# A minibinder against a DUF4397 domain-containing protein

The target, a DUF4397 domain-containing protein from Phaeodactylibacter: MKKVLAFALLATITACDTSEDSVLPGHDGAALRITNISDFVITALKVIPGGGGSQVFENIAPGATTAYLPFDFIYSYAYLEAIVEGDTLVLQPIDYVGATAYDSGAYTYLVQISGDTVPESISIEFKED

The starting binder, 63 residues long: GRIIVEIDLGRFRNLRAALRRARRVFERALRRRPDVRLIRAQASYSPKTGKLIAEFEYEDLDQ

The two are predicted to dock like this:
């Protein structure tokens, strides 16, 4: 008996064993979430990683982690515009020359708002999930 | 590695010009180590103060 079994077996069977740990099923790009590692509430956070898209994360309590939102791609840094206690804090990319674009996978920006009693500055750390 | 550049925006016609100056300072600091991966190139500022703190974080790729 020849053949034909080889085609039927391999194509269909291997698809069943694929890992399915994608955090945004059906999304063909990067997934990004925010963890607010500060003691301040971030009432709104606009995130623009160059040409990879634009998203707004809302009402991020101190210590909270958001759901993932989709982007076409991201960098380990981005334009951030945070509203904190009615003030606007900005993190402005200089450029992305020499930076790596991540066009798949899941990531977290750990967002810090620094200041004594009032919010004064914003910074991030980058984490691959 | 990390390089911090403080820039007085008042000495520049616009934000883009100030950001280009920060990039030049970074590149001069690394002229002996051109093969790096850039992790972060960003500036924080308050529109109220006109101060710009530019940060470049990098790692060497030469192993």
């Amino acid at each position: 008996m020849k053949k034909v079994l080889a085609f039927a077996l391999l194509a269909t069977i291997t698809a069943c064993d694929t890992s399915e740990d994608s955090v945004l099923p059906g999304h063909d790009g990067a997934a990004l979430r925010i963890t607010n590692i500060s003691d301040f509430v971030i009432t709104a956070l606009k995130v623009i990683p160059g040409g990879g898209g634009s998203q707004v994360f809302e009402n991020i309590a101190p210590g909270a982690t958001t759901a993932y939102l989709p982007f076409d791609f991201i960098y380990s840094y981005a334009y951030l515009e945070a509203i904190v206690e009615g003030d606007t804090l900005v993190l402005q990319p200089i450029d992305y020359v020499g930076a790596t674009a991540y066009d798949s996978g899941a990531y977290t920006y750990l967002v810090q708002i620094s200041g004594d009693t009032v919010p004064e500055s914003i910074s991030i750390e980058f984490k691959e999930d | 590695g990390r390089i911090i550049v403080e820039i007085d925006l008042g000495r520049f016609r616009n934000l883009r010009a100030a950001l280009r100056r920060a990039r030049r300072v970074f590149e001069r600091a690394l002229r002996r180590r051109p093969d790096v991966r850039l992790i972060r190139a960003q500036a924080s500022y308050s529109p109220k103060t006109g101060k710009l703190i530019a940060e470049f974080e990098y790692e060497d790729l030469d192993q």

The site comprises target strand residues D87 to P93 and E120 to I124, together with loop residues S76, Y77, I94, D95 and V97. The binder's second strand runs alongside it, with A41 and A43 forming backbone hydrogen bonds to target I94 and Q92. The binder's first helix adds nonpolar contacts and a salt bridge from R23 to target D95.

All structures and effects on binding are computed predictions, and none is measured. Each round alters the best design so far, called the incumbent, and is judged against it.

## Round 1: K48R

Our model suggests that K48R does not affect recognition of the target. In a binder loop, lysine only grazes target D87, whereas arginine rests against it and forms a salt bridge. Water may compete for this pair, limiting its worth. The starting design remains the incumbent.

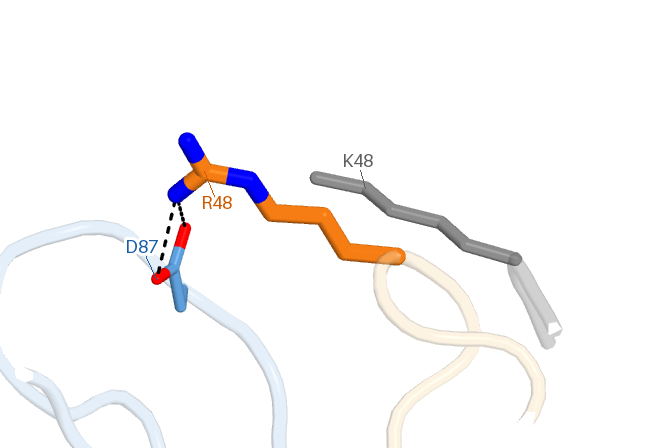
K48R beside target D87, with the old side chain gray, the new one orange and target residues blue. Only one of the repeated predictions is pictured each time, with dashes for its possible hydrogen bonds; the text counts only contacts that most of the models share.

## Round 2: L19Q/R40E

L19Q/R40E is likely detrimental to binding, and the model cannot place the variant reliably. In the incumbent, binder L19 touches target I94, while R40 lies against Y77, hydrogen-bonds to the I124 backbone and pairs with E125. Glutamine makes a nonpolar contact polar, and glutamate puts like charges together. Either could be responsible, and both are discarded.

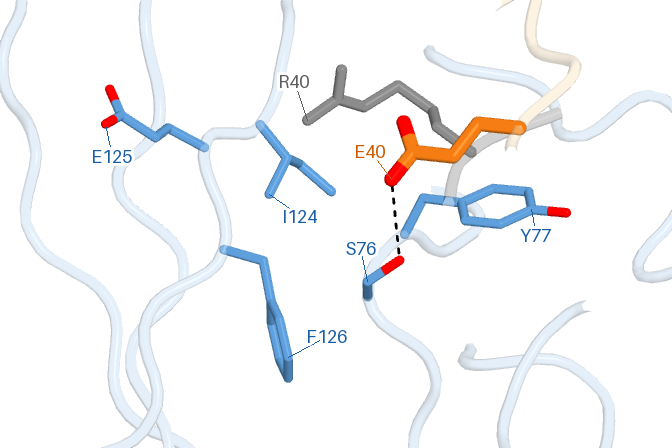
R40E with target S76, Y77, I124 and E125.

## Round 3: A43G

Once A43G is made, the predicted interaction is preserved. Glycine keeps the backbone hydrogen bond to target Q92, so alanine's methyl group appears dispensable. The salt bridge from binder R40 to target E125 disappears without evident cost. The incumbent stands.

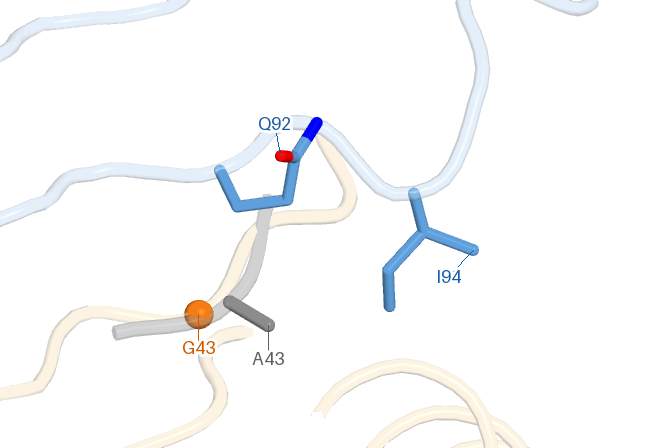
A43G near target Q92 and I94.

## Round 4: L19Y

The model suggests that L19Y leaves recognition about the same. Tyrosine on the helix only brushes target I94, which leucine contacts firmly, and the bridge to E125 again lapses. Meanwhile, binder S44 gains contacts with target V90 and S121, and binder T49 with E120. These shifts may offset one another, and leucine stays.

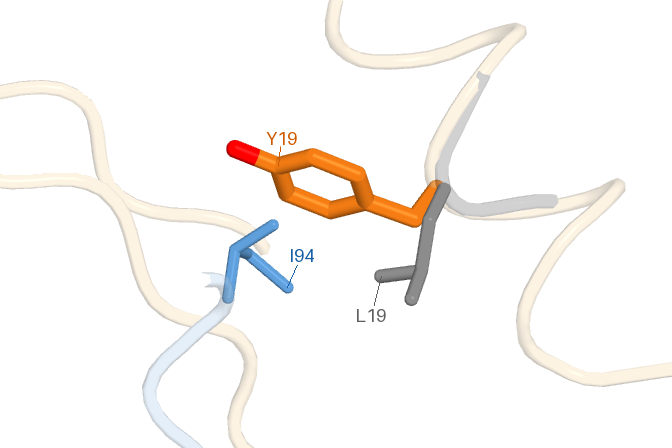
L19Y near target I94, with the old binder laid onto the new pose.

## Round 5: A43N

A43N is likely harmful to binding, and no dependable pose emerges. Since glycine is tolerated here, the trouble is probably what asparagine adds: a larger, polar group right beside the backbone bond to target Q92. The change is dropped.

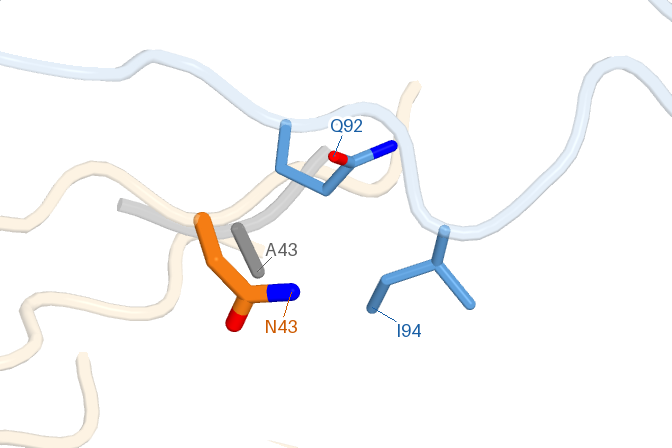
A43N alongside target Q92 and I94.

## Round 6: A22G/A43R

Once A22G/A43R is made, the predicted interaction is undermined and the binder's placement becomes uncertain. Binder A22 has no stable target contact, but glycine could loosen its helix. Arginine may crowd the strand pairing at target Q92, consistent with round 5, although the two effects cannot be separated. Neither change is kept.

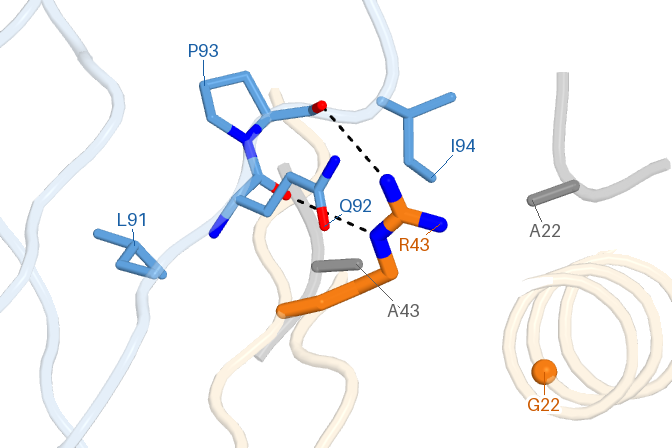
A22G/A43R with target L91, Q92, P93 and I94.

## Round 7: L38H/Q42V

Our model suggests that L38H/Q42V makes little difference to recognition. Histidine, like leucine, just skims target V97 and G98. Valine retains glutamine's contacts with target Y77 and L91, implying that this patch needs nonpolar surface more than an amide. Binder R23 also gains contact with target I94, but the incumbent is unchanged.

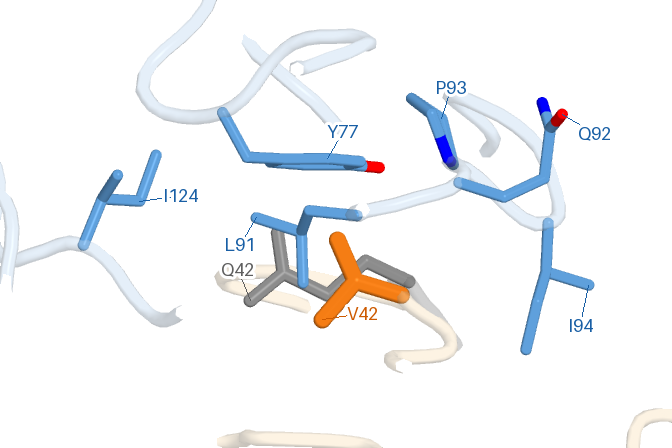
Q42V among target Y77, L91, P93 and I124.

## Round 8: L38P/S46A

L38P/S46A is likely beneficial for binding. Proline remains at the fringe near target V97 and G98, while alanine settles against L89 and E120, where serine has no lasting contact. The helix contacts also shift: binder R23 and F26 meet target I94, and L19 moves from I94 to Q92. Binder F56 loses I94, and R40 loses its bridge to E125.

The gain could come from the new alanine contacts or from proline restricting the backbone. This variant becomes the incumbent.

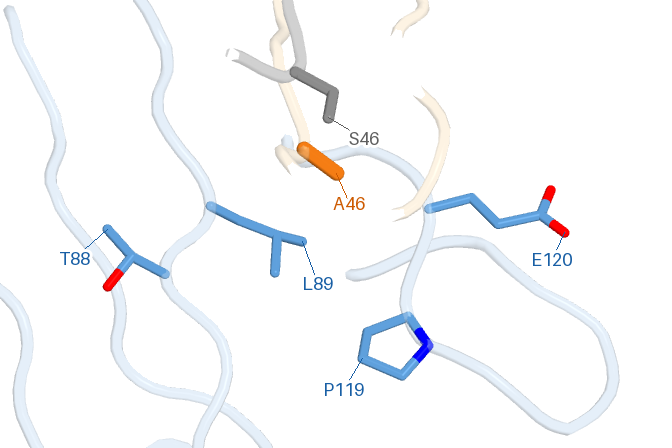
S46A near target T88, L89 and E120.

## Round 9: R23Q/A41Q

Once R23Q/A41Q is made, the modelled interaction weakens. Glutamine at binder position 23 still touches target I94 but, being uncharged, gives up the salt bridge to D95. Glutamine at 41 keeps the backbone bond to I94 yet loses alanine's close fit against it. Either loss could explain the result, and the pair is discarded.

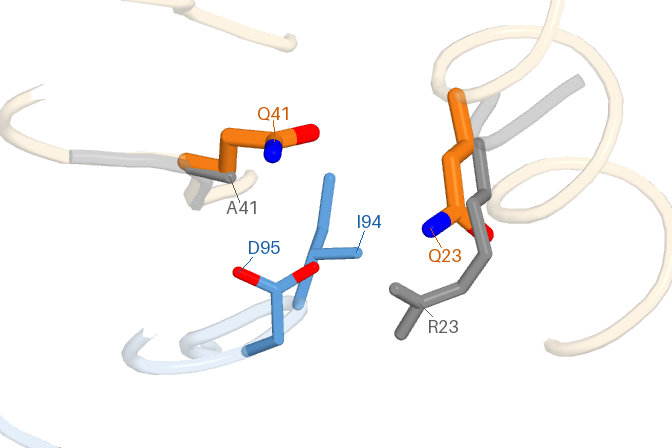
R23Q/A41Q beside target I94 and D95.

## Round 10: A46S/K51R

The model suggests that A46S/K51R enhances recognition. The restored serine only grazes target T88, L89 and E120, and neither residue at position 51, on the binder's third strand, contacts the target steadily. Binder L19 loses target Q92, and T49 loses E120.

The contacts do not explain the gain, but the alanine of round 8 is evidently not essential. The new incumbent carries L38P/K51R.

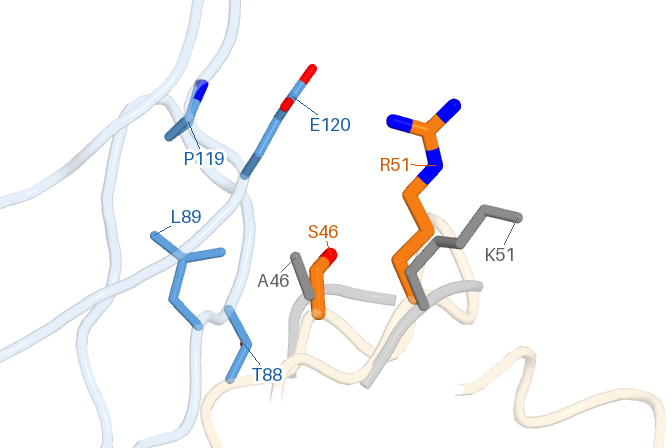
A46S/K51R, with target T88, L89 and E120 drawn.

## Round 11: A41S/A43H

A41S/A43H is likely very damaging to binding, and the model finds no convincing complex. Both alanines pair through their backbones with the target, at I94 and Q92 respectively. A hydroxyl beside nonpolar I94 and a bulky ring at 43 could each disturb that pairing. The incumbent keeps its alanines.

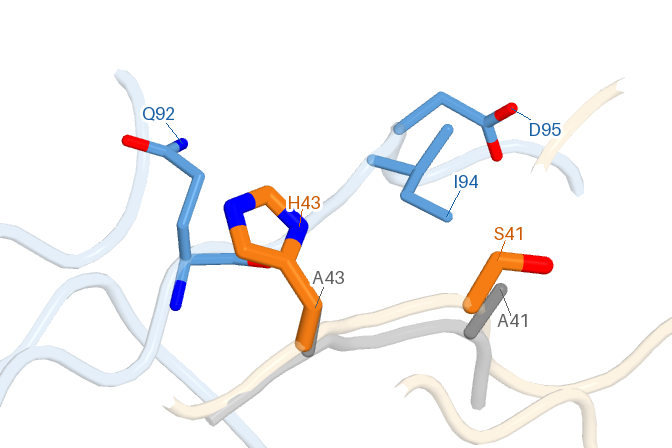
A41S/A43H with target Q92, I94 and D95.

## Round 12: L15V

Once L15V is made, the predicted interaction is strengthened. By this stage leucine 15 has no steady target contact, and valine makes none either, but binder L19 regains target Q92. The shorter side chain may let the helix sit differently, an indirect effect at most. L15V joins the incumbent.

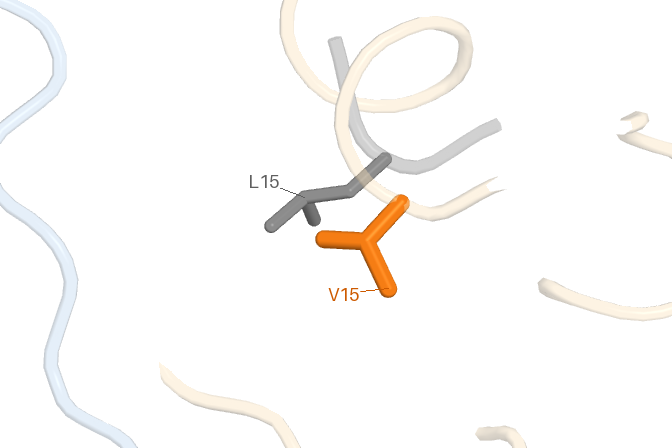
L15V, with no target residue close enough to draw.

## Round 13: R13P

Our model suggests that R13P has no appreciable effect on recognition. Neither residue engages the target from this binder loop, which seems to tolerate both the lost charge and the stiffer backbone. Arginine is retained.

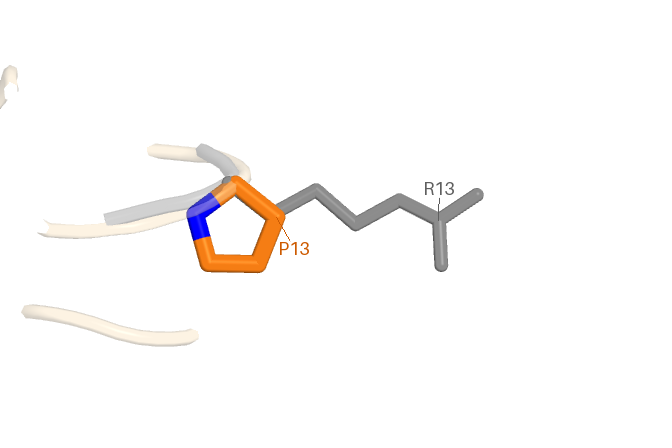
R13P, with no target residue within drawing range.

## Round 14: A41F

A41F is likely unfavorable for binding. Phenylalanine keeps both the backbone bond and the side-chain contact with target I94, so no lost contact accounts for the decline. The ring may simply be too large for a snug fit between the strand and I94. Alanine stays.

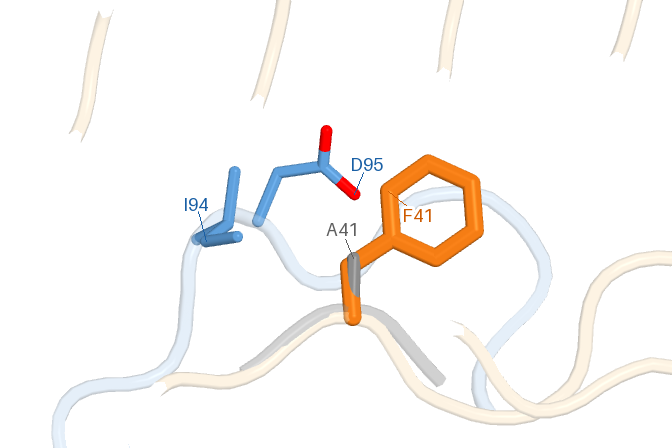
A41F next to target I94 and D95.

## Round 15: R21F/I39D

Once R21F/I39D is made, the computed interaction improves. Helix position 21 stays clear of the target. At 39, binder isoleucine lightly touches target Y77, V97, G98 and A99, whereas aspartate brushes only Y77 and V97. The contacts offer no explanation, and neither change can be credited alone. Both enter the incumbent.

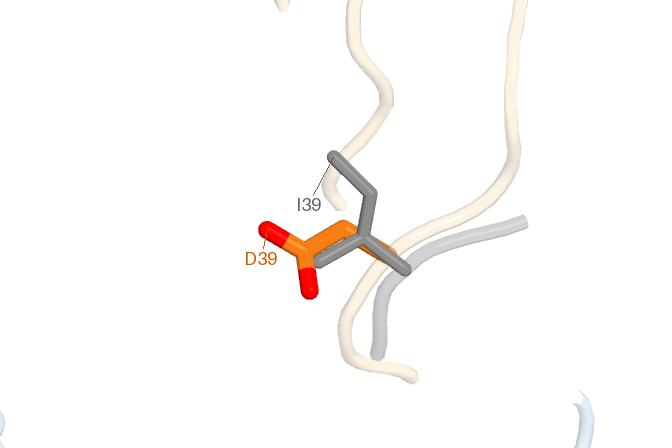
I39D, with no target residue near enough to show.

## Round 16: A43I/P47Q

The model suggests that A43I/P47Q hinders recognition. Isoleucine keeps the backbone bond to target Q92 and adds side-chain contact with Q92 and I94. Glutamine, which has the backbone NH that proline lacks, hydrogen-bonds to the target T88 backbone. Binder S46 gains target D87 and E120, and L19 reaches I94, but K48 loses its salt bridge to D87.

The added contacts bring no predicted benefit. Bulk at 43 is again a suspect, though a loop loosened by losing proline could also contribute. The incumbent stands.

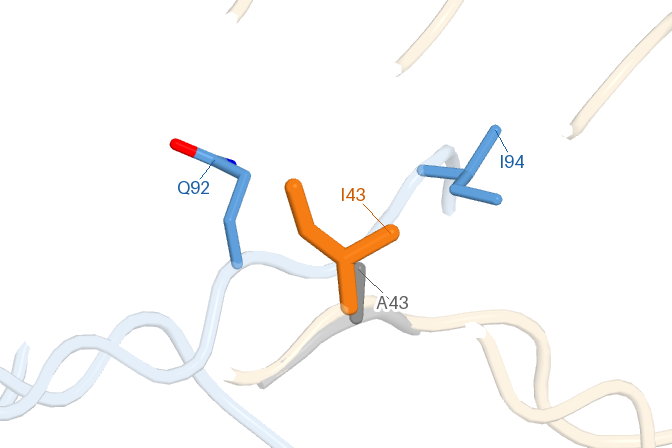
A43I beside target Q92 and I94.

## Round 17: R40W/Y45N

R40W/Y45N is likely highly detrimental to binding, leaving no trustworthy pose. Binder R40 hydrogen-bonds to the backbones of target S76 and I124 and lies against S76 and Y77, a reach that rigid tryptophan would struggle to match. Binder Y45 pairs with the target V90 backbone and covers its side chain, for which asparagine offers little nonpolar surface. Both ends of the pairing may suffer, and neither change is kept.

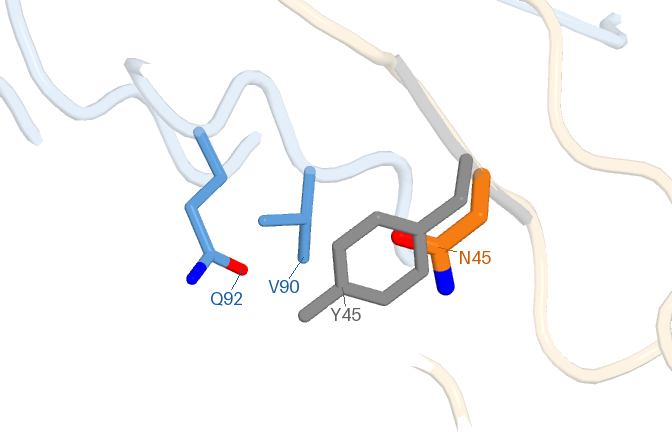
Y45N near target V90 and Q92.

## What this target asks of a binder

The best design is the incumbent from round 15: GRIIVEIDLGRFRNVRAALRFARRVFERALRRRPDVRPDRAQASYSPKTGRLIAEFEYEDLDQ

It carries L15V/R21F/L38P/I39D/K51R. Its modelled interface is confident, and its predicted binding is far better than the starting design's.

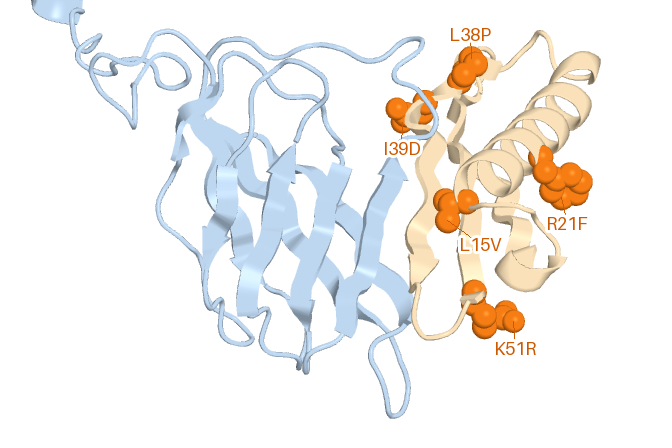
The final complex, with the target pale blue, the binder pale orange and side chains that differ from the start as orange spheres.

The predictions favor a binder strand that pairs with the target, backbone to backbone, through A41 to I94, A43 to Q92 and Y45 to V90. Position 41 does best as alanine among the residues tried, and 43 as alanine or glycine. Larger or polar residues at either place appear only in designs predicted to bind worse.

Along that strand, the models favor keeping arginine at 40 for the backbones of target S76 and I124, and tyrosine at 45 to cover V90, although both are replaced only in double changes. Position 42 accepts glutamine or valine against target Y77 and L91, and binder S44 meets target S121 and the I122 backbone.

On the helix, binder L19 rests against target Q92, F26 and R23 meet I94, and R23 supplies a positive charge for D95. Either lysine or arginine serves at 48 opposite target D87, and a salt bridge to E125 appears unnecessary.

All the retained changes lie at the margin of the interface or away from it. The predictions therefore favor preserving the paired strand, avoiding added bulk at 41 and 43, and seeking gains in the surrounding scaffold.